User: An arginine on a helix marks this site on the target, a cupin type-2 domain-containing protein from unclassified Candidatus Bathyarchaeota. How does the nanobody meet it?

Target: MEIIEYLDQPKFEFVSDVLGRVLINGKNMTFFIVEIPFGKNVPLHSHPHEQMGICLAGEAEFSNGIEKKIVRKGMVYRFEPNEKHEVRTINTDSSIFLDVFSPPRSEYIAMQKRFESVNH

Starting nanobody: QVQLAESGGGLVQPGGSLRLSCSASGGIDENYIVGWYRQAPGKQRELVASIFLSSSGTTNYADSVKGRFTISRDNVEKRVYLEMNNLKPEDTAVYYCNAINMTGEYWGQGTQVTVSS

Structure prediction before any mutation:
Amino acid sequence: MEIIEYLDQPKFEFVSDVLGRVLINGKNMTFFIVEIPFGKNVPLHSHPHEQMGICLAGEAEFSNGIEKKIVRKGMVYRFEPNEKHEVRTINTDSSIFLDVFSPPRSEYIAMQKRFESVNH
Amino acid sequence: QVQLAESGGGLVQPGGSLRLSCSASGGIDENYIVGWYRQAPGKQRELVASIFLSSSGTTNYADSVKGRFTISRDNVEKRVYLEMNNLKPEDTAVYYCNAINMTGEYWGQGTQVTVSS
């Protein structure tokens, strides 16, 4: 059993001007939290991992390159494997998302470990 | 696809200095962390230093190199440098350039650094 306080997890910059935290990294999935400041975005990208998530705060425009939707606190979403997506904070000072990936996001784990490995 | 090429390795005496260069091409941008790893014979590859290419320019160093090594970048020429000063025999290793972002990780082929009298 693993129990953590998410605010105690170290932040790292995984996209320019956007900070994230790996919360729990399990055998089959990764829990990741991201805060996107006003006017900033996670740019259009894709990955083989299935992604599900929830907006915990604020408001953002989600796009898959074909359609755009407004996502706000309490709304949940899913991206299929390799589905393109972009998220941009609008109207609020920031937006906060909990994302769950399956299989685990090795890139995020590696980026976080680089921050940790150079700090005692 | 990102491609990395290292240069600047060689043989140097203890206390000497070297400057490694990593040339990056193929879509590298401000969303990448670029770093130097090293691997000595019979040892695991270890992080030496890293720099984020974003405007933050955040750097990190392994304790074993703090105060002796400096990582820097030239975003116009798409190069990352490792200035290595006061080199010691234990710094002898193959040094690899690495680039990572949220979608991929890339490695160079490595450059040998040998610190010996």

Expert: The structures are predictions, and every change in binding is computed from them, not measured. Numbering runs sequentially along each chain, with no antibody scheme.

That arginine, target Arg114, hydrogen-bonds to binder Tyr37 and Asn98 and forms a salt bridge with binder Glu105. The binder's CDR1 and CDR2 loops meet target Glu13 and Ser16, while Met102 in CDR3 nestles among target Phe14, Val15, Val42, Pro43, His45 and Tyr108.

User: What happens with glycine in place of the binder's Asn31 and threonine in place of Ser55?

Expert: Predicted affinity is much lower, and no reliable pose emerges. In the starting design, Asn31 in CDR1 hydrogen-bonds to the backbone of target Ser16. Glycine has no side chain to do that, although the CDR2 threonine may also contribute.

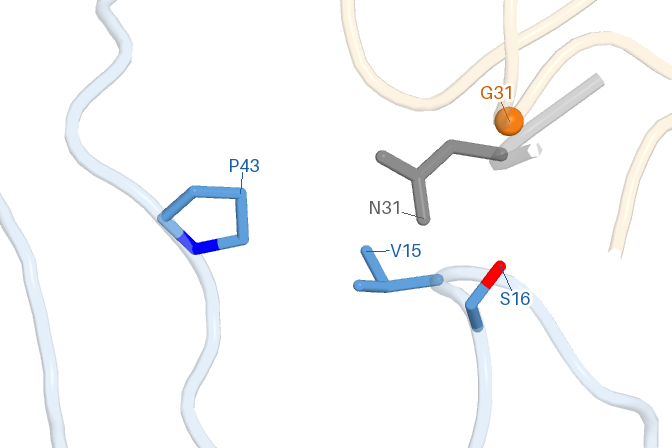
Glycine in place of Asn31 near target Val15, Ser16 and Pro43, with the old side chain gray, the new residue orange and the target blue. In every panel, a dashed line is a polar contact in that particular model; the description keeps to bonds found in a majority of the models.

User: And valine in place of Asn31, with leucine in place of Asn101?

Expert: The predicted effect is strongly negative. This variant cannot be placed with confidence. Valine lacks the amide that bonds to target Ser16, while Asn101 in CDR3 only grazes target Glu107 and Met111. Neither replacement is tested separately.

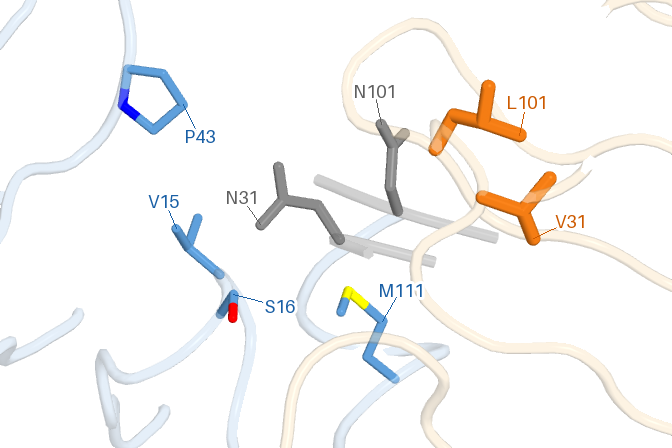
Valine in place of Asn31 and leucine in place of Asn101, laid onto the earlier pose near target Val15, Ser16 and Met111.

User: What about asparagine in place of Ile33 and valine in place of Phe52?

Expert: The modelled interface improves, making this the current lead. The pose shifts, and where Ile33 in CDR1 makes only glancing contact, Asn33 hydrogen-bonds to target Arg114 and rests against Met111. An amide oxygen plausibly suits arginine better than a hydrocarbon does. In CDR2, Val52 gives up phenylalanine's packing against target Glu13, and binder Ser55 gains a hydrogen bond to that glutamate. Either replacement could drive the gain.

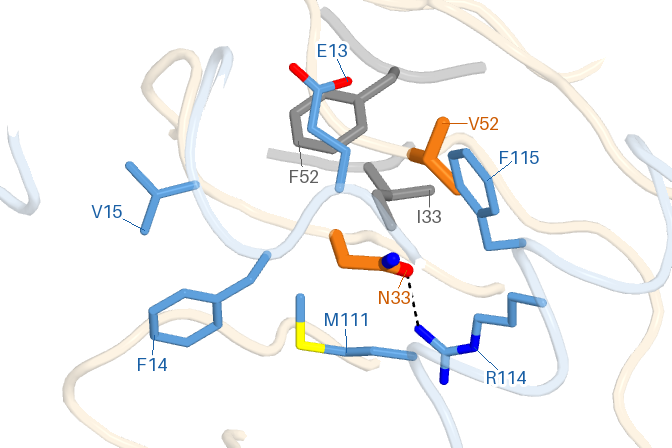
Asparagine in place of Ile33 and valine in place of Phe52, with target Glu13, Met111, Arg114 and Phe115.

User: Asparagine in place of Gly35 and aspartate in place of Ser55?

Expert: Predicted affinity is far lower than the current lead's, with no dependable pose. Aspartate would put a negative charge where Ser55 bonds to target Glu13, which suggests repulsion. Asn35 in CDR1 might also crowd target Arg114.

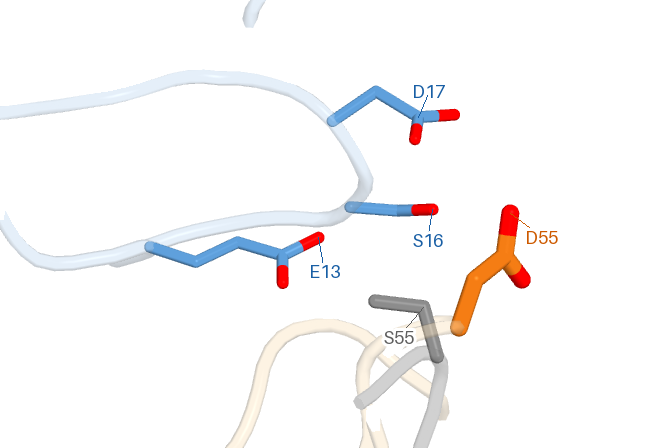
Aspartate in place of Ser55, near target Glu13, Ser16 and Asp17.

User: How does proline in place of Leu53 fare?

Expert: Its predicted effect is positive, and it joins the current lead. Leu53 in CDR2 has no consistent partner, whereas proline lies against target Glu13, Val15 and Ser16. Its compact ring restricts the backbone and may hold the loop in a shape that fits this stretch.

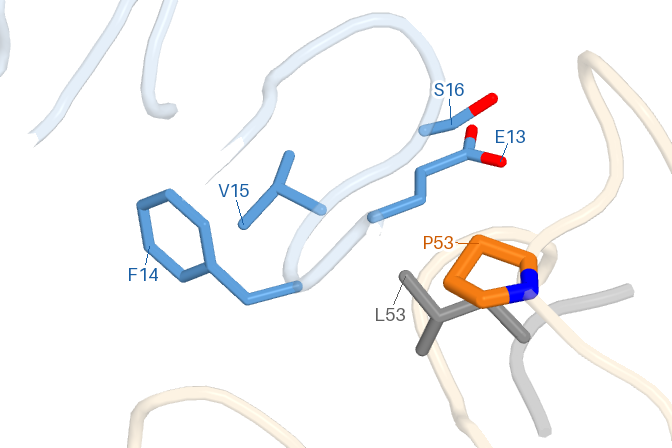
Proline in place of Leu53, beside target Glu13 through Ser16.

User: What of leucine in place of Pro53, with lysine in place of Ser56?

Expert: The modelled interface deteriorates sharply. Leucine forfeits proline's packing, and Lys56 trades serine's hydrogen bond to target Glu13 for a faint touch on Asp17. Despite these acidic neighbours, the added positive charge finds no salt bridge.

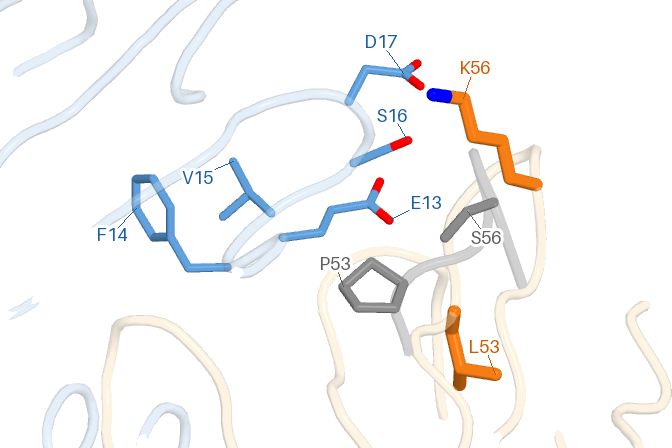
Leucine in place of Pro53 and lysine in place of Ser56, along target Glu13 through Asp17.

User: Isoleucine in place of Pro53 and phenylalanine in place of Ser55?

Expert: Predicted affinity is lower. Isoleucine still covers target Glu13 through Ser16, so suspicion falls more on phenylalanine. Ser55 hydrogen-bonds to target Glu13, to Ser16 through its own backbone, and to the backbone of Asp17. The bulky ring has no hydroxyl and keeps no stable contact.

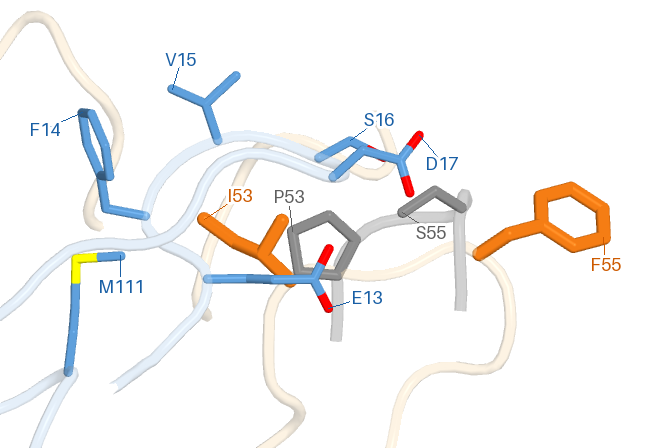
Isoleucine in place of Pro53 and phenylalanine in place of Ser55, with target Glu13 through Asp17 and Met111.

User: Suppose the binder has tyrosine in place of Asn33 and leucine in place of Asn98?

Expert: The predicted effect is very negative, and the pose is uncertain. Both asparagines, in CDR1 and CDR3, hydrogen-bond to target Arg114. Leucine's side chain cannot do so, and tyrosine may be too long to position its hydroxyl there.

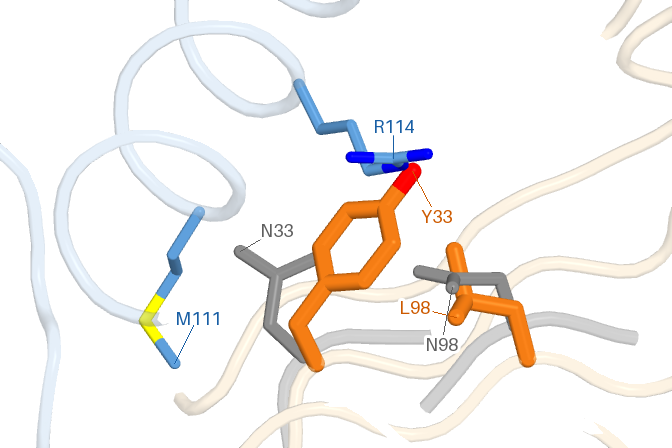
Tyrosine in place of Asn33 and leucine in place of Asn98, near target Met111 and Arg114.

User: And arginine in place of Ser54, with serine in place of Gly104?

Expert: This variant has lower predicted affinity. Before and after, binder position 54 only skims target Ser16, and position 104 only skims target Glu107. Contacts even appear elsewhere, so they do not explain the decline.

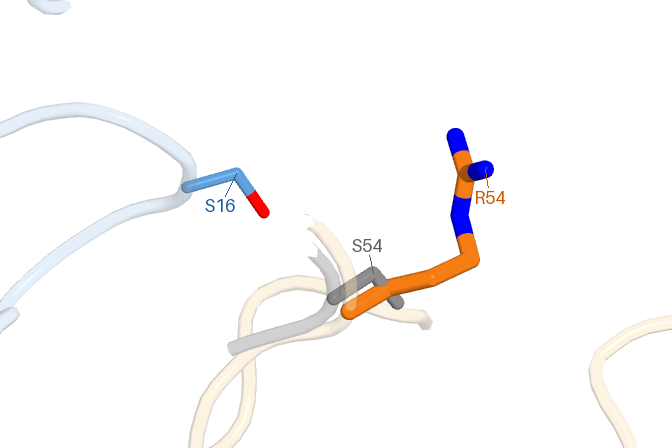
Arginine in place of Ser54, beside target Ser16.

User: What does glycine in place of Ser55 do alongside isoleucine in place of Asn98?

Expert: The modelled interface deteriorates greatly. Gly55 makes backbone hydrogen bonds to target Glu13 and Ser16, but lacks serine's hydroxyl and its hold on target Asp17. Nonpolar Ile98 loses the bond to target Arg114, and binder Asn33 lets go of that arginine too. The cost may come from both polar patches.

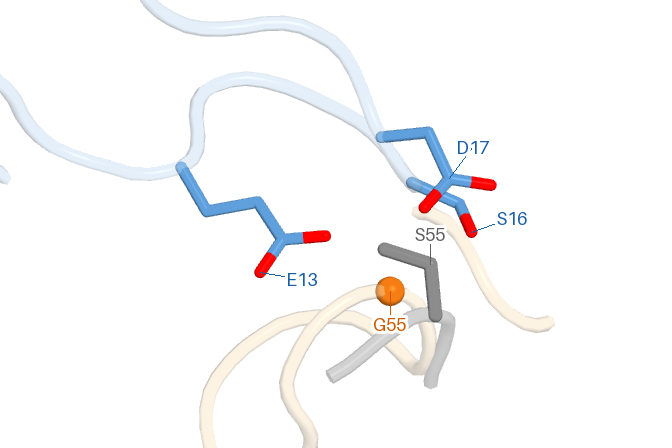
Glycine in place of Ser55, with target Glu13, Ser16 and Asp17.

User: Methionine in place of Asn31 and valine in place of Pro53?

Expert: Predicted affinity ends up much lower. Neither new side chain settles on the target, so asparagine's bond to the target Ser16 backbone and proline's packing both disappear. Hydrophobic character alone seems insufficient here.

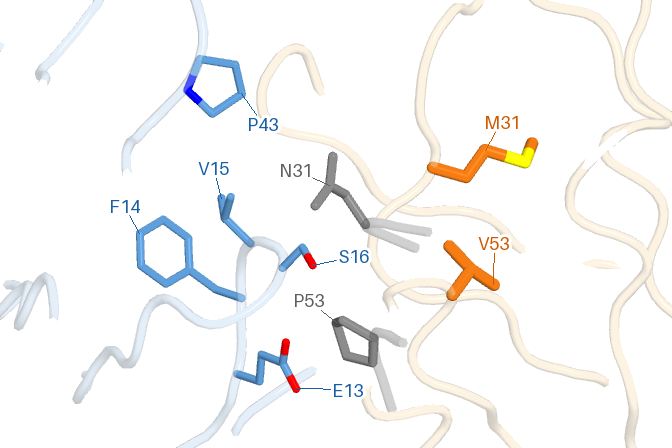
Valine in place of Pro53 and methionine in place of Asn31, near target Glu13 through Ser16 and Pro43.

User: How about leucine in place of Pro53 and glutamine in place of Met102?

Expert: Together they have a large negative predicted effect. Leucine again loses proline's contacts, undoing an earlier gain. Gln102 occupies much of methionine's pocket but misses target Phe14, and its polar amide probably suits those largely nonpolar walls less well.

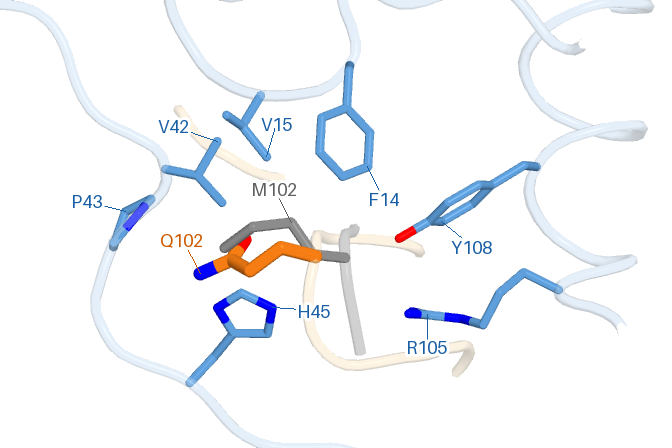
Glutamine in place of Met102, among target Phe14, Val15, Val42, Pro43 and His45.

User: And leucine in place of Val52, with methionine in place of Ile100?

Expert: Predicted affinity is higher, and both replacements enter the current lead. Val52 hardly reaches the target, while the longer leucine leans on target Arg114 and Phe115. Met100 in CDR3 keeps isoleucine's partners on the target helix, Glu107, Ala110, Met111 and Arg114, perhaps fitting them more flexibly. Arginine's hydrocarbon stem can welcome such nonpolar neighbours, though the credit cannot be divided between them.

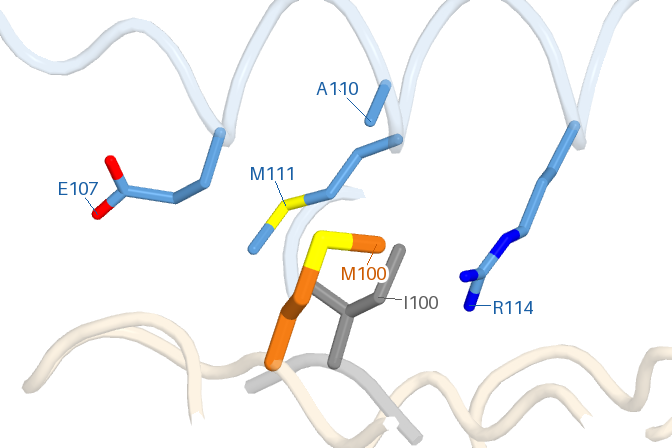
Methionine in place of Ile100, with target Glu107, Ala110, Met111 and Arg114.

User: What follows from aspartate in place of Met102?

Expert: The modelled interface deteriorates severely. Aspartate leaves the pocket around target Phe14, Val15 and Val42 for target His47 and a salt bridge with Arg105. The pose shifts, and binder Asn31 loses its bond to target Ser16. The new charge pair apparently cannot repay the lost nonpolar packing.

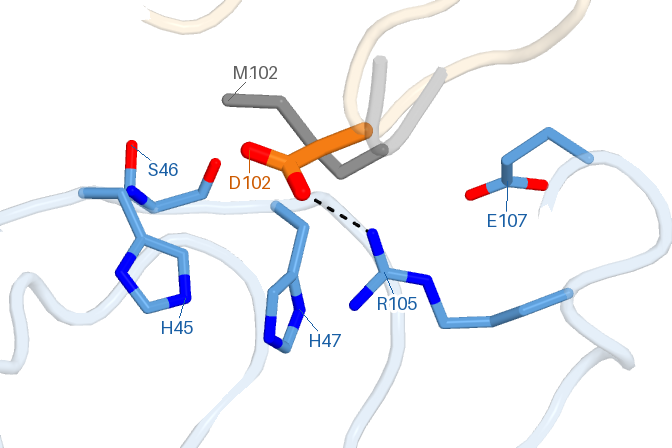
Aspartate in place of Met102 near target His45, His47 and Arg105, with the old binder laid onto the new pose.

User: Leucine in place of Ser55 and serine in place of Gly104?

Expert: Predicted affinity is far lower, and no trustworthy pose results. Gly104 sits at the fringe, by target Arg105 and Glu107. The likelier cause is leucine, whose nonpolar bulk could disrupt serine's hydrogen bonds around target Glu13 and Asp17.

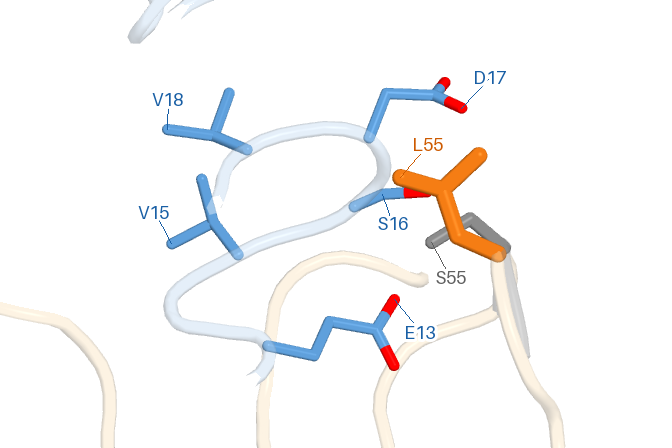
Leucine in place of Ser55, laid onto the earlier pose near target Glu13, Ser16 and Asp17.

User: What about phenylalanine in place of Ser54 and glycine in place of Asn98?

Expert: The predicted effect is heavily negative, leaving the binder's placement unresolved. Glycine removes an amide that bonds to target Arg114, and phenylalanine may crowd CDR2 where serine just brushes target Glu13 and Ser16.

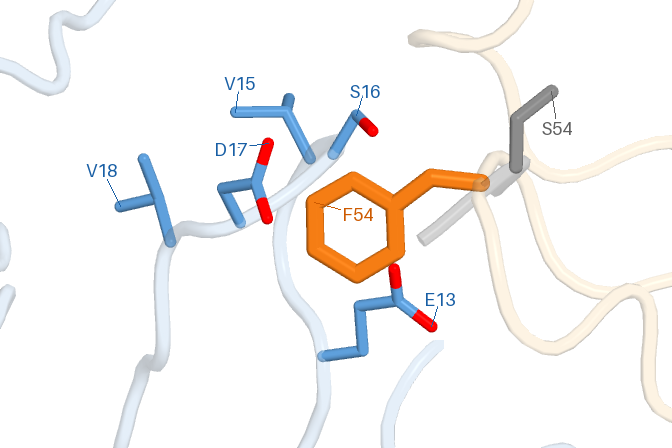
Phenylalanine in place of Ser54, laid onto the earlier pose beside target Glu13, Ser16 and Asp17.

User: And alanine in place of Pro53, with threonine in place of Ser54?

Expert: Here the modelled interface deteriorates markedly. Alanine only grazes the stretch that proline covers. Thr54 gains packing against target Glu13 and Phe115, but binder Ser55 loses hydrogen bonds to target Glu13 and Ser16, which suggests a disturbed loop shape.

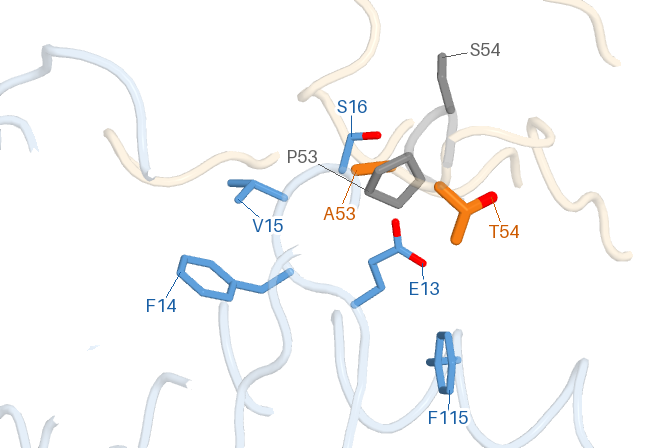
Alanine in place of Pro53 and threonine in place of Ser54, with target Glu13 through Ser16 and Phe115.

User: Which design is best overall?

Expert: It is the one carrying Asn33, Leu52, Pro53 and Met100, with a confidently modelled interface and much higher predicted affinity than the start.

Its sequence: QVQLAESGGGLVQPGGSLRLSCSASGGIDENYNVGWYRQAPGKQRELVASILPSSSGTTNYADSVKGRFTISRDNVEKRVYLEMNNLKPEDTAVYYCNAMNMTGEYWGQGTQVTVSS

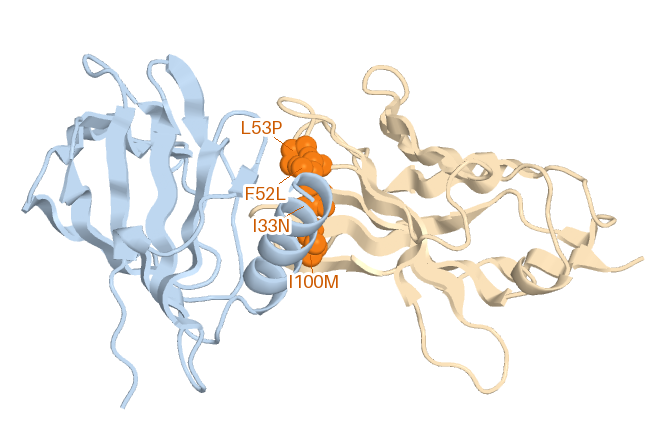
The whole final complex, with the target pale blue, the binder pale orange and side chains that differ from the start as orange spheres.

User: So what does this target want from a binder?

Expert: Around target Arg114, the predictions favor hydrogen-bond partners at binder Asn33, Tyr37 and Asn98, with nonpolar Leu52 and Met100 against the helix. Along target Glu13 through Asp17, they favor an amide at binder position 31, proline at 53 and small hydroxyl side chains at 55 and 56. For the pocket lined by target Phe14, Val15 and Val42, they favor the long, nonpolar methionine at binder position 102.

They argue against aspartate at 102, bulk or negative charge at 55, and giving up Pro53 or the amides at 31 and 98. Only positions 53 and 102 are tested by single replacements, so the other preferences are less certain, resting on paired changes and modelled contacts.